Biochemist: The starting design is a 68-residue minibinder: MKLTKEEQVLATFEQFVGHMDIAIAKGKSDDFKDGILDHHVSELLKIAGSNRELLQLIKDKFEAYDAR
Its target is a GLPGLI family protein from Flavobacterium: MKKLILIFVLILNLSCSSDTSEVGNELPYFSFLQIDNDKFVNSTEVGKILIYKNQNNAELKFKVLKNKTEKQLESRGDFVNGFTKYFYYDEQRIEMQSTLFAEGDFCCNSSFYLSLKRWPKTFQTNPIVISKDSKFITNIGLVPFVTGIQSAFLDYTEQLIDMTINGVIYNKVRKIDITPNPFPNANWQLPSLKNIYFEQNKGVIGFDDLQNNEWRLQN

The predicted pose of the binder on its target:
Amino acid sequence: MKKLILIFVLILNLSCSSDTSEVGNELPYFSFLQIDNDKFVNSTEVGKILIYKNQNNAELKFKVLKNKTEKQLESRGDFVNGFTKYFYYDEQRIEMQSTLFAEGDFCCNSSFYLSLKRWPKTFQTNPIVISKDSKFITNIGLVPFVTGIQSAFLDYTEQLIDMTINGVIYNKVRKIDITPNPFPNANWQLPSLKNIYFEQNKGVIGFDDLQNNEWRLQN
Amino acid sequence: MKLTKEEQVLATFEQFVGHMDIAIAKGKSDDFKDGILDHHVSELLKIAGSNRELLQLIKDKFEAYDAR
């Protein structure tokens, strides 16, 4: 078992100290780099309805609610030194909500989100060291707006595959395993997923559910 | 279905474990696994806020995970 996880959690739990100081623009900033330019999701605009069909012609529709690149602020506590360290990072966040759910419905797996971000590499525990080096993280999830029920992390070192969907060829696809649904016996409105098909730059072009339905992007 | 804050913590922690299990089984790098950890710690802290009972629950879950 890795001791890093325990020490990291202990530091975070102790970050409830009353350190509220901020150091303006001198904080570490993990910005997007030029090497990241080929990873962003660029083809999906707010208001667009994405349509997925399965092999039986059933449909699931998602409305794009957000596609925004923003500078974010994050913090990490340091128990040994009694202060909180802050850093900025860049994130592209895309949110899509199933049209099956009414406005304000926070029921489970109603949404997909995508989070593409730069992040510090370091998990140094005592003292907290925020590395000057960064890593690129992409996370995809099925969430109500409150919590994630299933999610996936993209590994850009995994082999790309080809897929053809409705005559459209996608050649930057990764098939990504998704975590099990922790509440499998609840009455969910959307299917529990087995895996996601992610096309670099396009986003989620398909997903397979636990009932072996194959959902594919139509538009 | 509405989840309590405690249920949200537990569900998020189970996602963390599931991702780590997949990553270990596939031989993912330490940097990739560290990304999984950072993400879930950040999400767990957003759920817990300053609630001491939820923060203690998070600590206990990670300690149990680290001890296995």
How does the binder sit?

Structural biologist: None of these binders has been made or tested, so structures and outcomes alike are predictions. Helix 1 lies against the target's Ser151, Pro182 and Phe183, and helix 2 against its Phe153. Helix 3 meets the target's N-terminal helix.

Biochemist: The first round mutates alanine 67 to lysine.

Structural biologist: Ala67, in helix 3, has no lasting contact with the target. The mutation is predicted to be harmless. Lysine finds no partner either, and the starting design remains the running best.

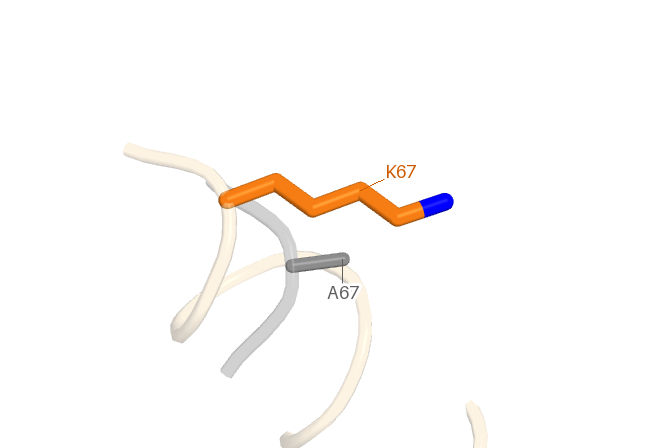
Alanine 67 to lysine, with the old side chain gray and the new one orange; target residues, otherwise blue, are too distant to appear. In every panel, a dashed line is a polar contact in that particular model; only those that persist from model to model count as bonds in the text.

Biochemist: What about leucine 37 to phenylalanine?

Structural biologist: Leu37, in helix 2, rests against the target's Ile5. Predicted binding hardly changes, so leucine stays. The ring only grazes the target's Lys3.

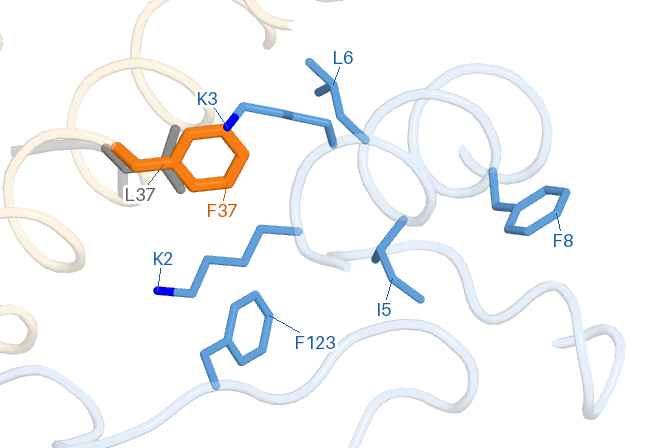
Leucine 37 to phenylalanine, near target Lys3 and Ile5.

Biochemist: And aspartate 34 to alanine?

Structural biologist: This helix 2 aspartate just brushes the target's Lys135. The variant performs similarly in silico and is set aside. Alanine brushes the same lysine, while the binder's Asp31 loses its salt bridge to target Lys121, apparently at little cost.

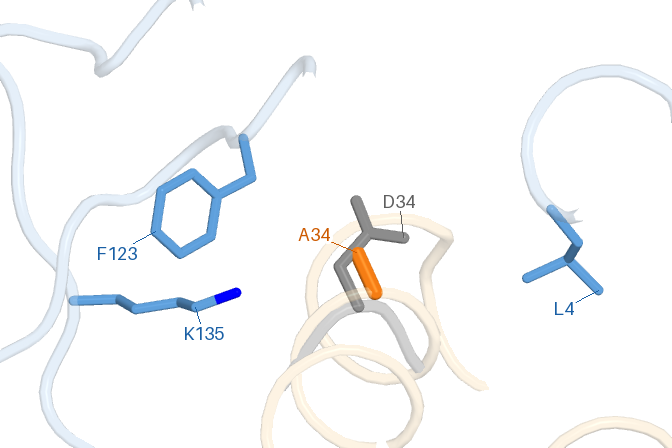
Aspartate 34 to alanine, with target Phe123 and Lys135.

Biochemist: Glutamate 14 to valine?

Structural biologist: Glu14, in helix 1, leans on the target's Pro182. The modelled interaction gets weaker, so the mutation is dropped. Valine still meets that proline, so contacts don't explain the loss; perhaps the position prefers a polar group.

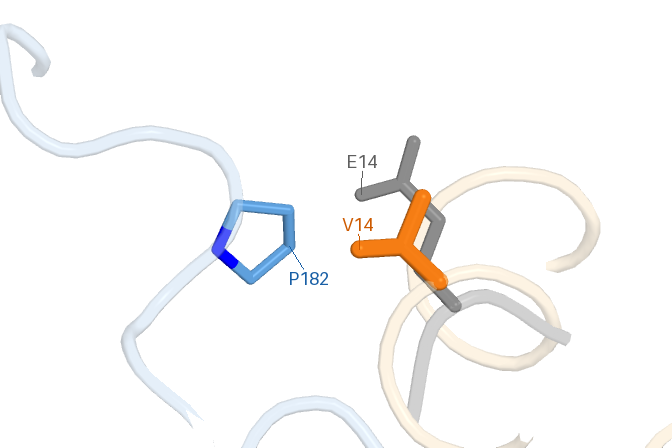
Glutamate 14 to valine, beside target Pro182.

Biochemist: How does aspartate 66 to alanine fare?

Structural biologist: Asp66, in helix 3, touches the target's Leu6. The swap is predicted to be harmless but isn't kept. Alanine skims the target's Met1 and Ile5. The Lys121 bridge disappears again, possibly offset by a backbone hydrogen bond from binder Asp38 to target Arg76.

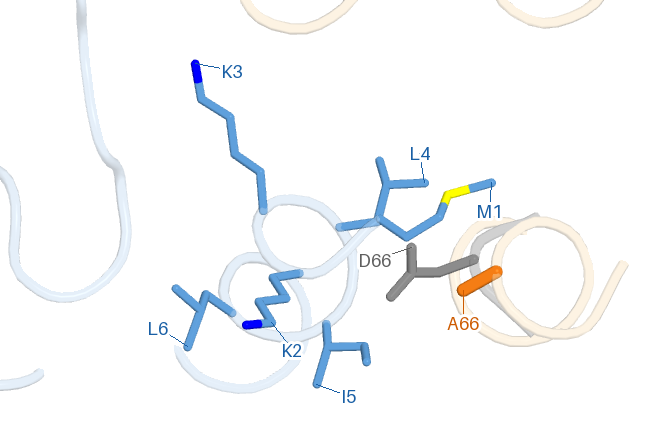
Aspartate 66 to alanine, with target Met1, Ile5 and Leu6.

Biochemist: Lysine 33 to aspartate?

Structural biologist: Lys33, in helix 2, has no steady target partner. The variant is a far poorer predicted binder and is discarded. It cannot be placed reliably on the target, so contacts offer no explanation. Reversing the charge near the binder's own Asp31 and Asp34 might destabilize the helix.

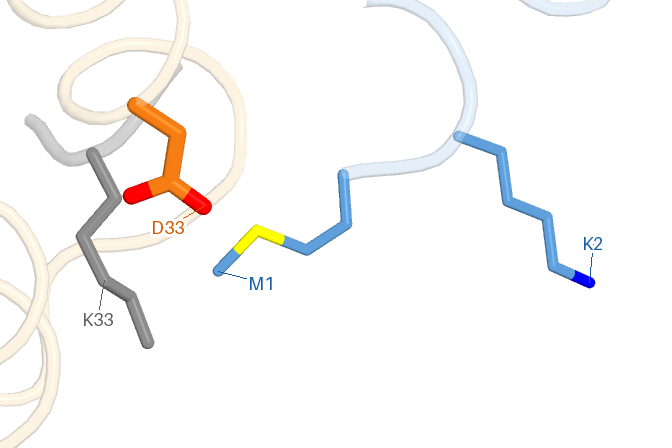
Lysine 33 to aspartate, with target Met1 and Lys2.

Biochemist: And glutamine 15 to serine?

Structural biologist: From helix 1, Gln15 hydrogen-bonds to the target's Ser151 and Gly148 backbone. Predicted binding is about level, and glutamine stays. Serine scarcely reaches target Ser151 and Thr179, but new packing elsewhere, against the target's N-terminal helix, may compensate.

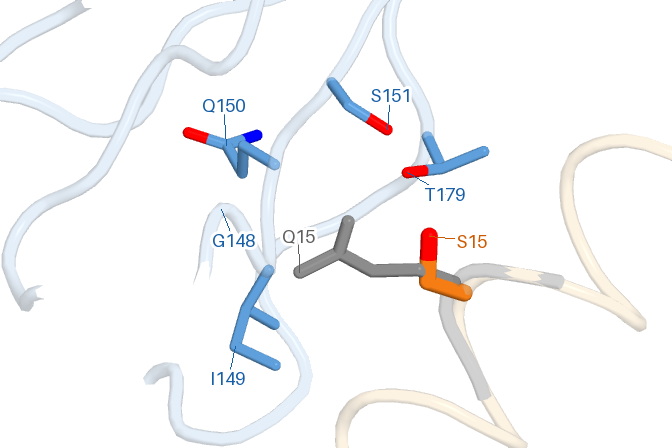
Glutamine 15 to serine, near target Gly148, Ser151 and Thr179.

Biochemist: What about histidine 19 to asparagine?

Structural biologist: His19, a turn further along, hydrogen-bonds to the side chain and backbone of target Ser151 and touches Ala152, Phe153 and Thr179. The variant is predicted to bind more tightly and becomes the running best. The binder shifts, with Asn19 keeping the Ser151 backbone bond and hydrogen-bonding to Thr179. The binder's Gln15 and Gly18 also gain bonds to Thr179, though Gln15 loses one to Ser151. The smaller amide probably lets helix 1 settle against that threonine.

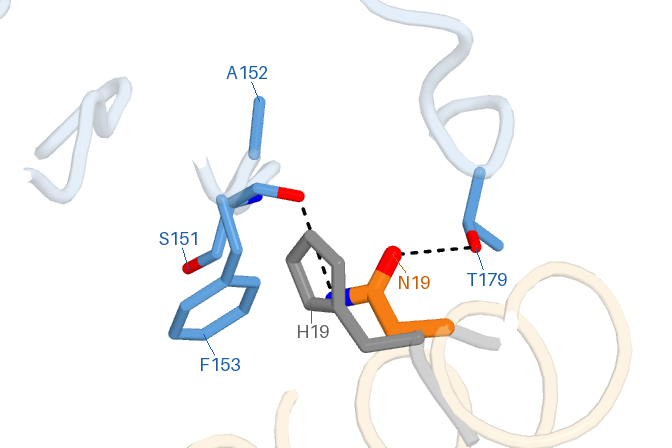
Histidine 19 to asparagine, with target Ser151, Phe153 and Thr179.

Biochemist: Glycine 18 to glutamine?

Structural biologist: Gly18 has that new backbone bond to target Thr179. The modelled interaction gets much weaker, so glycine stays. Glutamine presses against Thr179, the binder moves, and its Gln15 loses bonds to the backbones of target Ser151 and Thr179. There seems to be too little room for a long side chain.

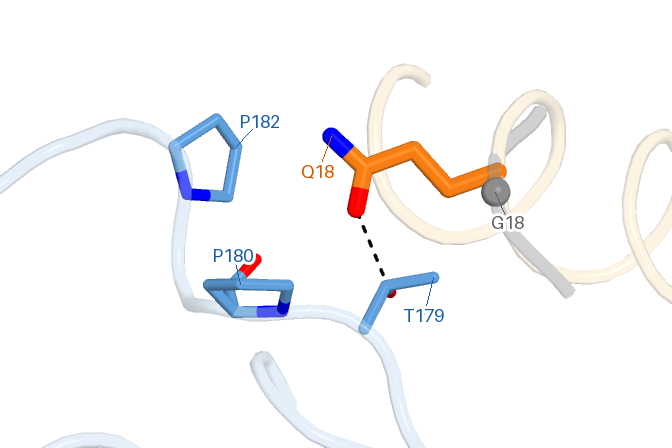
Glycine 18 to glutamine, near target Thr179, Pro180 and Pro182.

Biochemist: Leucine 37 to methionine?

Structural biologist: In the running best, Leu37 lies against target Lys2. The mutation is predicted to be harmless and isn't adopted. Methionine meets target Leu4 instead, so this position seems to tolerate various hydrophobic residues.

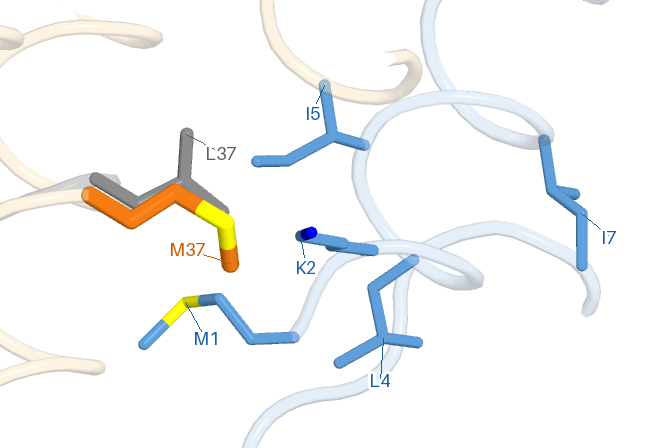
Leucine 37 to methionine, with target Lys2 and Leu4.

Biochemist: What does glutamate 63 to tryptophan do?

Structural biologist: Glu63, in helix 3, now lacks a consistent target contact. Predicted binding is much the same, so glutamate remains. Tryptophan reaches target Leu6, but the binder's Phe62 and Asp66 leave target Leu4, perhaps an even trade.

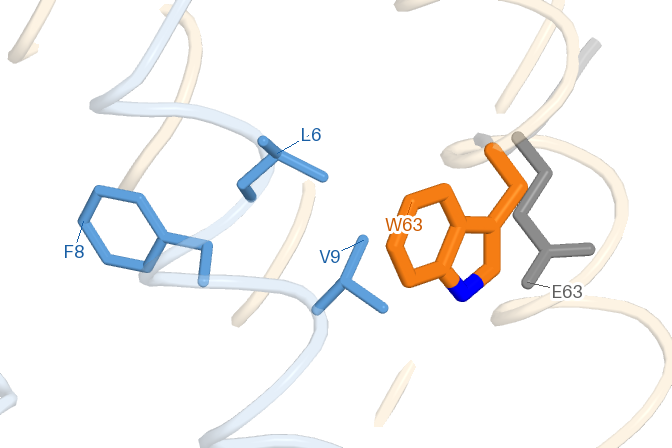
Glutamate 63 to tryptophan, near target Leu6, Phe8 and Val9.

Biochemist: Isoleucine 22 to lysine?

Structural biologist: Ile22, in helix 1, sits against the target's Asp177 and Ile178. The variant outperforms the running best in silico and replaces it. Lysine hydrogen-bonds to target Thr179 and the Asp177 backbone, which suggests this stretch suits a long hydrogen-bond donor. Binder Gly18 loses its Thr179 bond, while binder Asp38 gains a salt bridge to target Lys135.

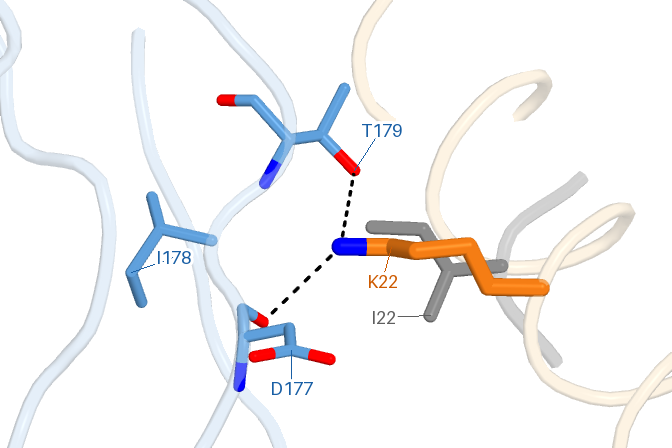
Isoleucine 22 to lysine, with target Asp177, Ile178 and Thr179.

Biochemist: And phenylalanine 16 to asparagine?

Structural biologist: Phe16, in helix 1, makes no persistent target contact. The modelled interaction holds about steady, and phenylalanine is retained. Asparagine doesn't engage the target either, and the Lys135 bridge lapses.

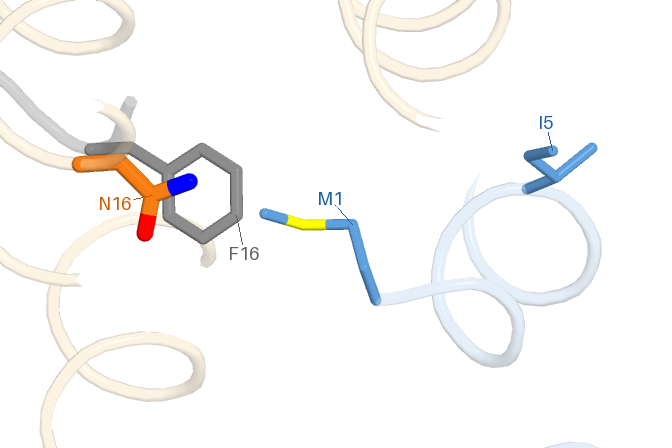
Phenylalanine 16 to asparagine, with target Met1 and Ile5.

Biochemist: The next round takes glutamate 14 to threonine.

Structural biologist: Glu14 still leans on target Pro182. This mutation is predicted to be helpful and joins the running best. Threonine keeps that contact, while the binder's Asn19 and Lys22 lose their bonds to target Thr179, so contacts don't account for the gain. Valine is similarly shaped, which hints that the hydroxyl matters, although valine's result comes from an earlier design.

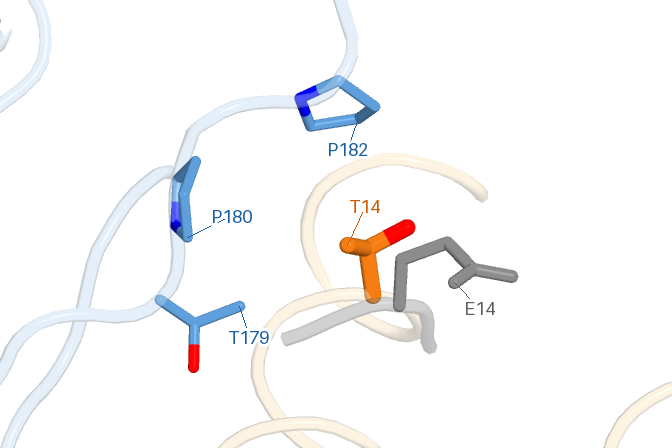
Glutamate 14 to threonine, near target Thr179, Pro180 and Pro182.

Biochemist: Lysine 28 to histidine?

Structural biologist: Lys28, in the loop after helix 1, forms salt bridges with the target's Asp155 and Glu158. The variant is predicted to bind more weakly, so lysine stays. Histidine hydrogen-bonds to Asp155 but bridges to neither, probably because it is shorter and mostly uncharged.

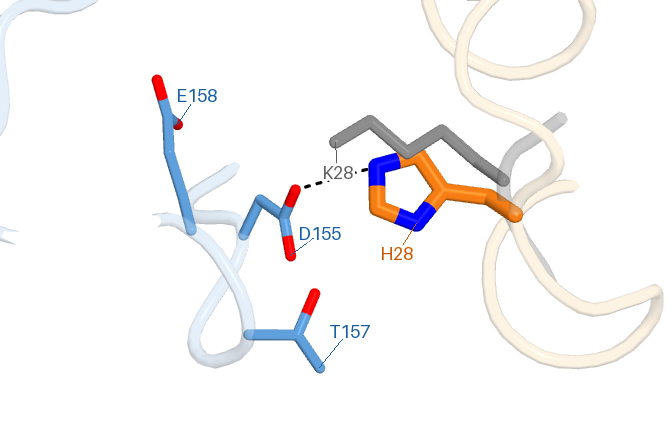
Lysine 28 to histidine, with target Asp155 and Glu158.

Biochemist: Which design comes out ahead?

Structural biologist: The one combining histidine 19 to asparagine, isoleucine 22 to lysine and glutamate 14 to threonine. It is a far better predicted binder than the start, with a confidently modelled interface: MKLTKEEQVLATFTQFVGNMDKAIAKGKSDDFKDGILDHHVSELLKIAGSNRELLQLIKDKFEAYDAR

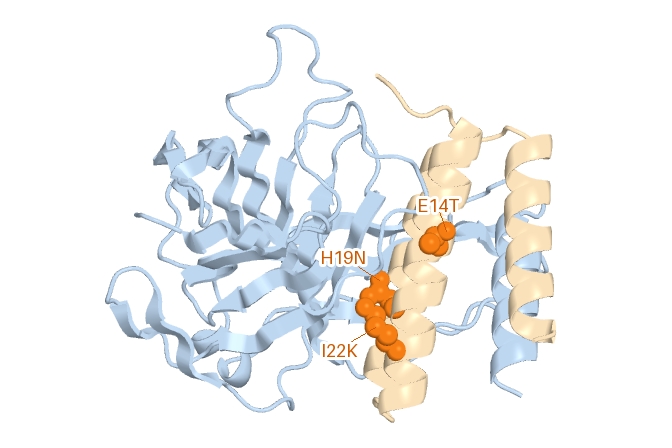
The final complex, with the target pale blue, the binder pale orange and its mutated side chains as orange spheres.

Biochemist: So what does this target want from a binder?

Structural biologist: The predictions favor polar side chains along helix 1: a compact amide at 19 for target Ser151, a long donor at 22 for the target's Asp177 backbone, and threonine at 14 beside target Pro182. They also favor a positive charge at 28, facing target Asp155 and Glu158. The binder's Phe32, Ile36, His39 and His40 surround target Phe153, and its Ala11 meets target Phe183, though no round probes those positions.

The mutations at 34, 37, 63, 66 and 67 make little predicted difference. The predictions argue against bulk at 18, aspartate at 33, valine at 14 and histidine at 28.